# Helical minibinder variants against a plant phosphotransfer protein

The target is histidine-containing phosphotransfer protein 5-like isoform X1 from Chenopodioideae. The binding site is a largely helical surface, which a 76-residue minibinder meets with two helices. Everything said here about binding, structures and outcomes alike, comes from computational prediction rather than measurement.

Target sequence: MEVRLWCVCYIQYQCWSQTMSVLKEALTRSMNTIITELEQEGLIDNLMNMCYGLKDVNGPYYFANLLQTLIEDTQNAILELGRLLEQAPINFQDMDQIAIKLRGSTSCVGICALAQKWLKFREGTQIFSKERCLLSLNEIRYEFVRIHSRLDAIIQLQANKIKVFRGQMTNSRNLLS

Starting design: LTKAQKERLKKRRREIKGNFDKYIDFVVNLFAASLGNSTSPAALKATKDYLDAFESLFSRFLKRLMKNLEEEEKAQ

Backbone model:
Amino acid sequence: MEVRLWCVCYIQYQCWSQTMSVLKEALTRSMNTIITELEQEGLIDNLMNMCYGLKDVNGPYYFANLLQTLIEDTQNAILELGRLLEQAPINFQDMDQIAIKLRGSTSCVGICALAQKWLKFREGTQIFSKERCLLSLNEIRYEFVRIHSRLDAIIQLQANKIKVFRGQMTNSRNLLS
Amino acid sequence: LTKAQKERLKKRRREIKGNFDKYIDFVVNLFAASLGNSTSPAALKATKDYLDAFESLFSRFLKRLMKNLEEEEKAQ
Repeated sequence: MEVRLWCVCYIQYQCWSQTMSVLKEALTRSMNTIITELEQEGLIDNLMNMCYGLKDVNGPYYFANLLQTLIEDTQNAILELGRLLEQAPINFQDMDQIAIKLRGSTSCVGICALAQKWLKFREGTQIFSKERCLLSLNEIRYEFVRIHSRLDAIIQLQANKIKVFRGQMTNSRNLLS
Repeated sequence: LTKAQKERLKKRRREIKGNFDKYIDFVVNLFAASLGNSTSPAALKATKDYLDAFESLFSRFLKRLMKNLEEEEKAQ
């Protein structure tokens, strides 16, 4: 009776372990597909792949936290620029500092299409043109919409991989005890 | 948090910062190289502005990351 119970527990562990391995592989393929699609659309460059590679030395939370921080910074910058463009007189220097900051942040993560729109926004601030800044801000909003949902999908896939890893470790301890 | 937990988080923060500082240096050098004349006053200012922006992103990112790692420690 103990031998049959042990065999059932072992078979259940092997089945669960195989399922977790397949799930890990599927999550990895899904993320690589998203990254490949973004590269093909010209939205990201190779810096995103290099930045993603730092997860191997920085840990499993690294890339998702970096992307979430950039998403929040971008959302806040868009809102603040909208507010600044409604002021009279317009503080073009404050807007230019925001664009400098977001171009740098966005470029370093490899989101090259959006980074180019931040650079273009600076053309409007440098000539003190409200109209040019409004048009460029709309282009920034559009480029952000193009990538935001895919970044959220990457963040969610990373969170799911962490859950699978934690579930696997917990189940292994339970079976060995 | 225990003293041991705080020390692990502090060590991890230093490691992550060190890894990210190396990446920052690499990206800043790529940016400076893309400007062509990297020694002009305009190129030096653009490179400094890029570094300052990167440091701002890093500060907010690290704060978020360390908060998540702290919550993980508390859950144990």

Binder helix 1 runs past target Met50, Leu54 and Asn58. Helix 2 crosses target Gly104 and continues along the stretch from Asp73 to Tyr61, and both helices reach target Cys108. Each trial mutates the running best, initially the starting design, and is compared with it.

## Around target Gly104 and Cys108

Trial 1. What does V27W do on helix 1?

Result: V27W is strongly disfavored by the calculation. Binder Val27 rests against target Cys108, whereas the tryptophan variant has no reliably predicted placement on the target. The bulky indole probably needs more room than this spot offers.

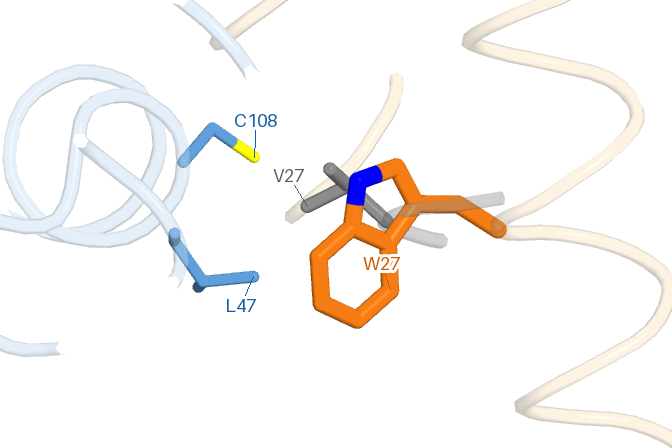
V27W beside target Leu47 and Cys108, with the old side chain in gray, the new one in orange and target residues in blue. The close-ups each come from a single predicted structure, whose polar contacts are dashed; the text goes by what most predictions agree on, which may be fewer bonds.

Trial 2. How does F54V on helix 2 fare?

Result: F54V is strongly favored by the calculation and joins the running best. Binder Val54 touches target Cys108, as the phenylalanine did. Elsewhere, binder Asn19 loses its hydrogen bond to the target Val57 backbone, and binder Tyr50 and Leu57 leave target Ser107 and Leu66, respectively. These losses do not explain the gain, though a smaller side chain may fit more comfortably against Cys108.

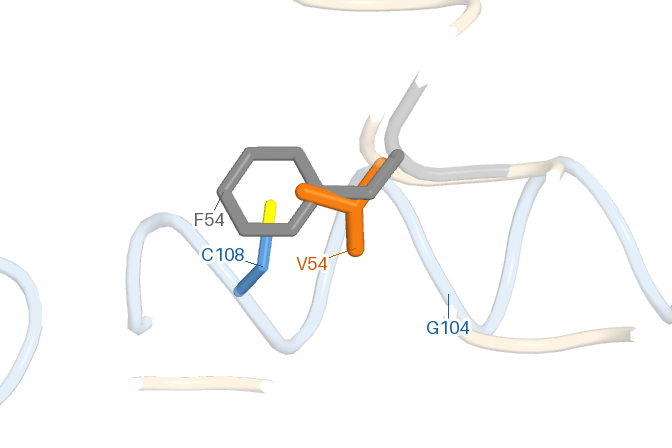
F54V with target Gly104 and Cys108.

Trial 3. What happens with Y50M, one helical turn away?

Result: Y50M is predicted to be strongly deleterious. The methionine keeps the tyrosine's contact with target Gly104 and adds Ile100, while binder Asp49 loses Ile100 and binder Ala53 loses Gly104. Gains at target Asn58 and Leu66 do not compensate. Glycine has no side chain, so a flat ring may cover this surface better than a flexible chain.

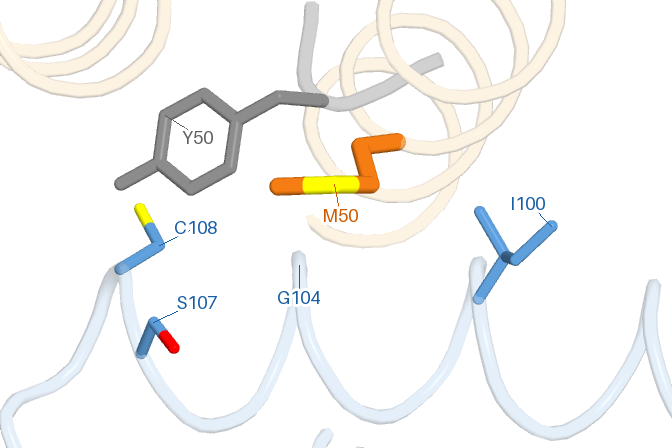
Y50M with target Ile100, Gly104, Ser107 and Cys108.

## Along target Tyr61 to Glu72

Trial 4. What is the effect of L69F, toward the end of helix 2?

Result: L69F is predicted to be neutral, so binder Leu69 stays. Either side chain lies against target Tyr61. Binder Ile16 gains contact with target Asn58, while binder Arg12 loses its hold on target Val57 and Asn58. The added ring brings no apparent net advantage.

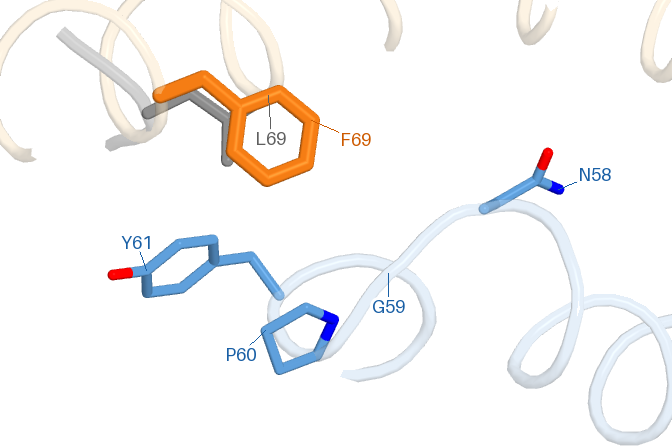
L69F with target Asn58, Gly59, Pro60 and Tyr61.

Trial 5. How does the design respond to R64K on helix 2?

Result: The calculation neither favors nor disfavors R64K, and it is not kept. Binder Arg64 touches target Asn65 and Gln68, hydrogen-bonds to Thr69 and forms a salt bridge with target Glu72. Lysine retains only the salt bridge, while binder Ile16 again picks up target Asn58. The positive charge may be the most useful feature of this position.

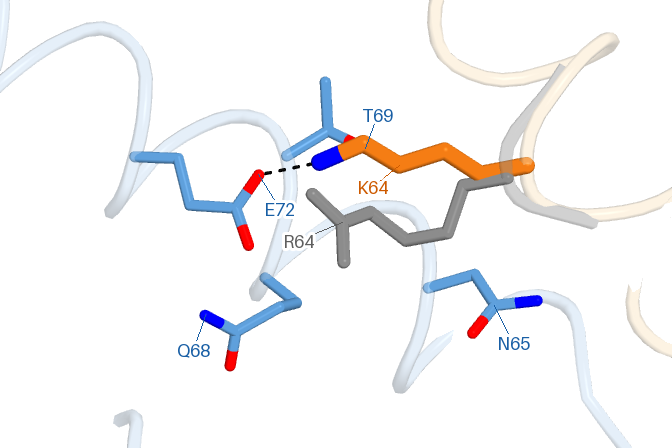
R64K with target Asn65, Gln68, Thr69 and Glu72.

## The patch from target Leu54 to Gly104 and the polar flank

Trial 6. What follows from pairing Y23F on helix 1 with R64E?

Result: The pair is disfavored by the calculation. Binder Tyr23 lies against target Met50, Cys51 and Leu54 and hydrogen-bonds to the Cys108 backbone. Phenylalanine, lacking the hydroxyl, loses that bond and also the Met50 contact. Binder Glu64 only grazes target Asn65 and Thr69, and its negative charge cannot pair with target Glu72. Binder Phe58 gains target Leu66. Either mutation, or both, could account for the decline.

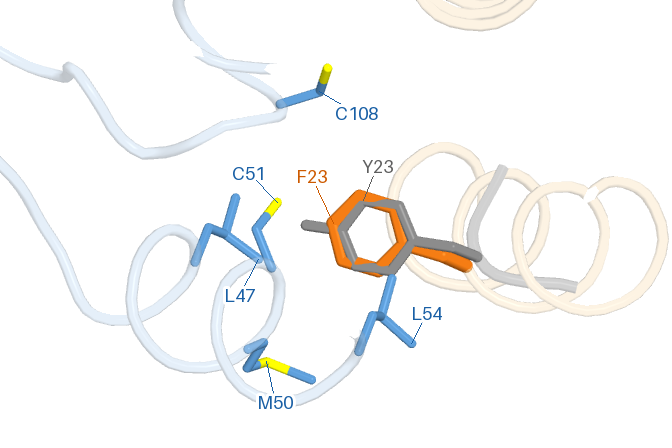
Y23F with target Leu47, Met50, Cys51, Leu54 and Cys108.

Trial 7. What does Y23E do on its own?

Result: Y23E is predicted to be strongly deleterious. No dependable bound arrangement emerges, so the new contacts are unknown. A likely cause is that glutamate removes the ring and brings a charge to the mostly nonpolar surface of target Met50, Cys51 and Leu54.

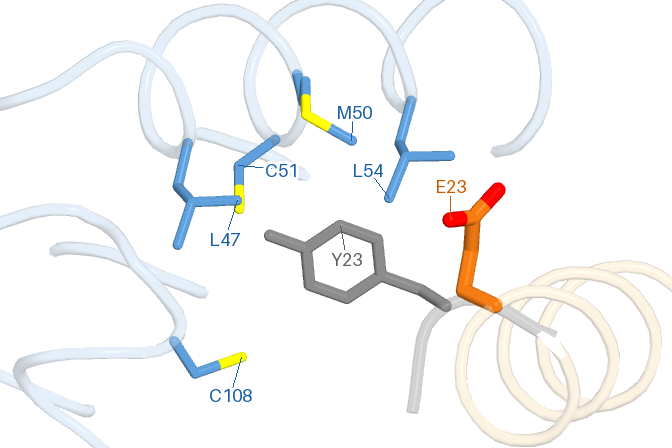
Y23E with target Leu47, Met50, Cys51, Leu54 and Cys108.

Trial 8. How do A53L and N68D fare together on helix 2?

Result: The calculation strongly disfavors this pair and cannot place the binder with confidence. In the running best, binder Ala53 sits against target Lys101 and Gly104, while binder Asn68 touches target Tyr61 and hydrogen-bonds to Asn65. Leucine may crowd the first site and aspartate may upset the second, but their effects cannot be separated.

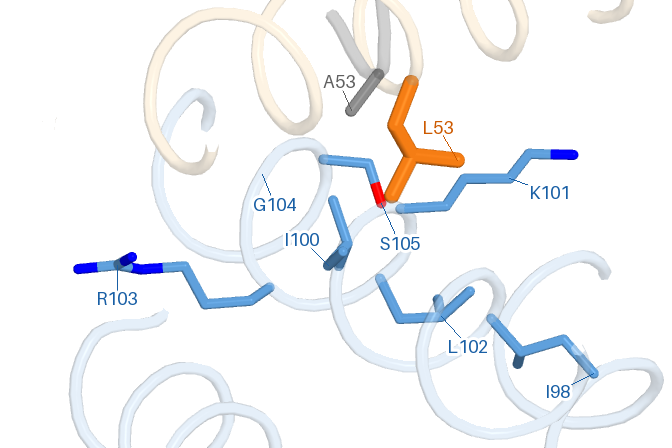
A53L, with the variant laid onto the earlier design's pose, among target residues including Ile100, Lys101, Gly104 and Ser105.

## Target Leu66 and the surrounding surface

Trial 9. What comes of K3E on helix 1 combined with F61I on helix 2?

Result: The combination is predicted to be strongly beneficial, and both mutations enter the running best. Binder position 3 has no lasting target contact before or after. Binder Phe61 touches target Tyr62, Asn65, Leu66 and Thr69, while isoleucine keeps just Leu66 and Thr69. Binder Val27 now reaches target Cys108, and binder Phe58 reaches target Leu66. The smaller residue may let the helices settle better, although a contribution from K3E cannot be excluded.

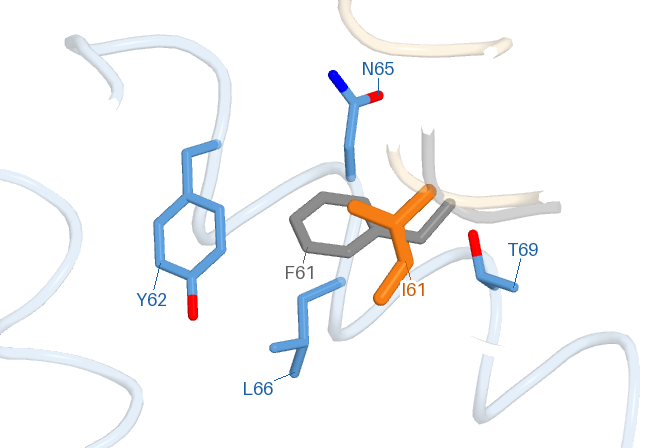
F61I with target Tyr62, Asn65, Leu66 and Thr69.

Trial 10. What about I16Q on helix 1 with F58K on helix 2?

Result: Together they are strongly disfavored by the calculation. Binder Gln16 keeps the isoleucine's contact with target Asn58 and adds a hydrogen bond to its backbone, but binder Arg12 loses its bonds to target Val57 and Asn58. Binder Lys58 gives up the phenylalanine's contact with target Leu66, and new contacts at target Cys108 and Asn65 do not make up the difference. Competition with Arg12 and lost hydrophobic cover are both plausible causes.

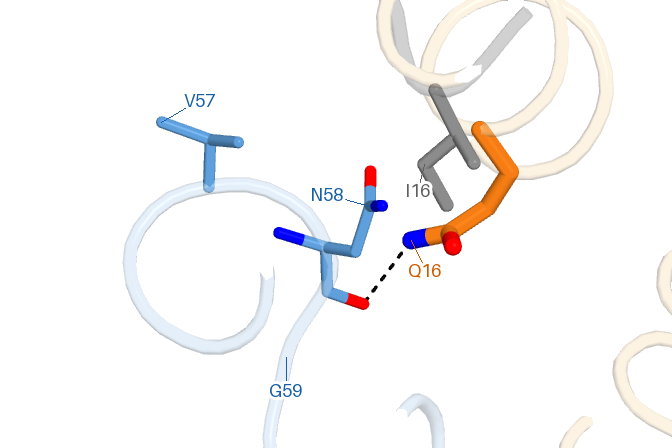
I16Q with target Val57, Asn58 and Gly59.

## The face of helix 2, from target Gly104 to Tyr62

Trial 11. How does Y50F compare with the running best?

Result: Y50F is predicted to be neutral and is not carried forward. Both rings lie on target Gly104, although binder Val27 loses target Cys108 in the variant. Set beside Y50M, this suggests that the ring matters more than its hydroxyl.

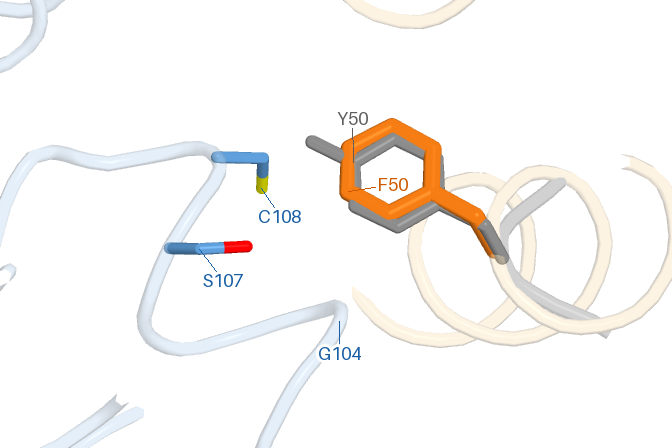
Y50F with target Gly104, Ser107 and Cys108.

Trial 12. What do I61V and L65I do together?

Result: This pair is favored by the calculation, giving a new running best. Binder Val61 keeps target Leu66 and Thr69 and adds Asn65. Binder Ile65 keeps the leucine's contact with target Tyr62 but drops Tyr61, and binder Leu57 regains target Leu66. Compact, branched side chains may nest better against this target helix, though neither mutation is tested alone.

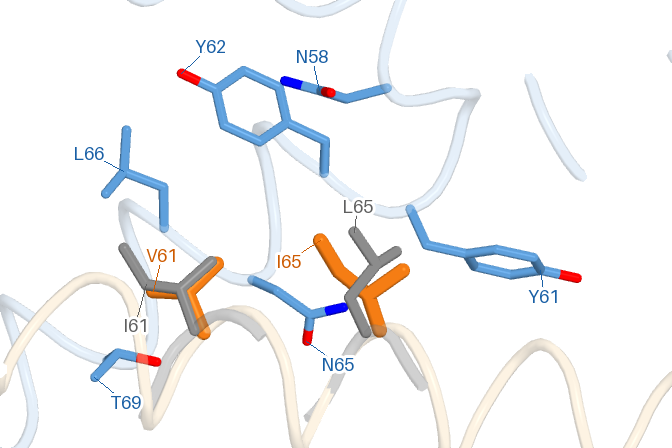
I61V and L65I with target Asn58, Tyr61, Tyr62, Asn65, Leu66 and Thr69.

Trial 13. What does Y50F do in this new background?

Result: The mutation is again predicted to be neutral, and binder Tyr50 stays. The contact with target Gly104 persists and no others change, supporting the inference that the hydroxyl is dispensable here.

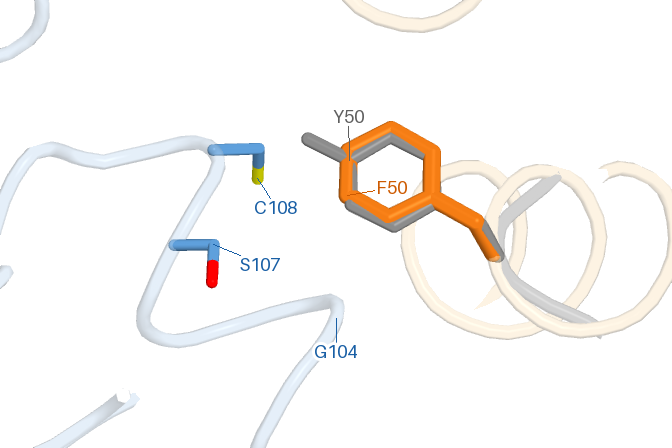
Y50F beside target Gly104, Ser107 and Cys108.

## The polar edges at target Asn58 and Asp73

Trial 14. What is the effect of R12M with N19L on helix 1?

Result: The pair is predicted to be deleterious. Binder Arg12 hydrogen-bonds to the backbone of target Val57 and Asn58, and binder Asn19 bonds to the Val57 backbone and to Asn58. The nonpolar replacements lose these bonds: Met12 has no persistent contact, and Leu19 merely brushes target Leu54. Binder Ile16 and Phe20 also leave Asn58. Binder Tyr23 gains target Met50 and a bond to the Leu47 backbone, but losing the polar network seems to outweigh this. Each mutation's share is unknown.

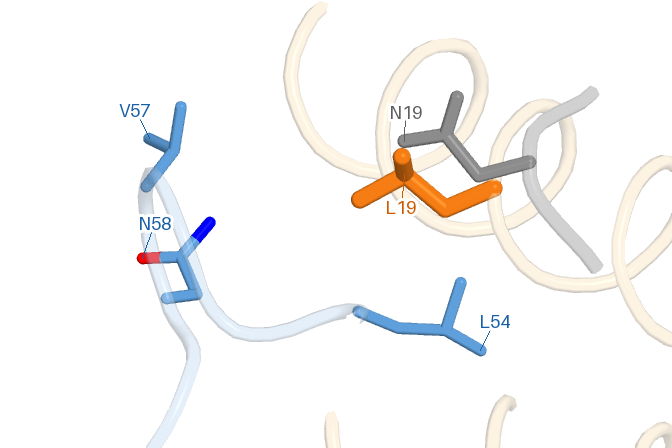
N19L with target Leu54, Val57 and Asn58.

Trial 15. How does R60N on helix 2 fare?

Result: R60N is predicted to be neutral, leaving the running best unchanged. Binder Arg60 touches target Thr69 and forms a salt bridge with Asp73, but also lies near the positive target Lys101. Asparagine only skims Thr69. Losing an attraction and relieving a repulsion may roughly cancel.

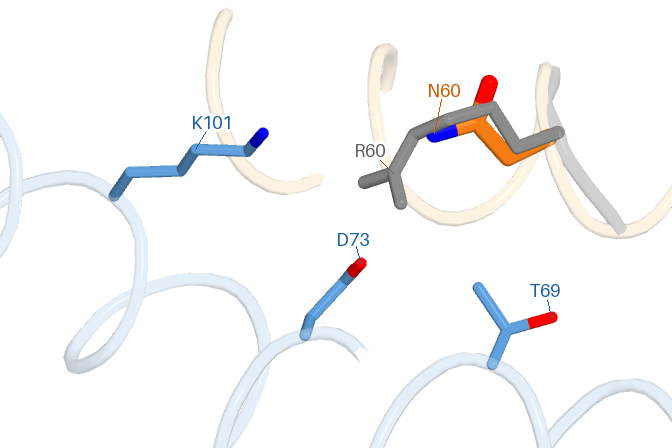
R60N with target Thr69, Asp73 and Lys101.

## The whole interface

The overall best is the design from trial 12, which the calculation strongly favors over the start. Relative to that start, it carries K3E, F54V, F61V and L65I.

Final design: LTEAQKERLKKRRREIKGNFDKYIDFVVNLFAASLGNSTSPAALKATKDYLDAVESLFSRVLKRIMKNLEEEEKAQ

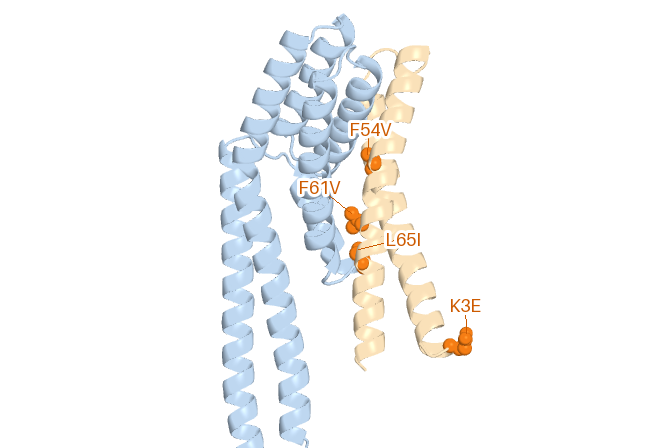
The final complex, with the target in pale blue, the binder in pale orange and the side chains that differ from the start as orange spheres.

The predictions favor compact hydrophobic residues through the middle of the interface: binder Val27 and Val54 against target Cys108, and the Val61 and Ile65 pair along target Tyr62 to Thr69. Binder Leu57 and Phe58 cover target Leu66, and the small Ala53 lies against target Gly104. Rings appear useful at binder position 50, where tyrosine and phenylalanine serve about equally, and at position 23, where tyrosine both covers nonpolar surface and bonds to the target backbone.

At the edges, the predictions favor keeping the hydrogen bonds from binder Arg12 and Asn19 to target Val57 and Asn58, and probably a positive residue at binder position 64 facing target Glu72. Binder positions 60 and 69 tolerate the replacements tried.

The calculation argues against great bulk at binder position 27, a negative charge at 23 and methionine at 50. On the less certain evidence of paired mutations, it also discourages enlarging Ala53, charging positions 58 or 68, placing glutamine at 16, and making positions 12 and 19 nonpolar.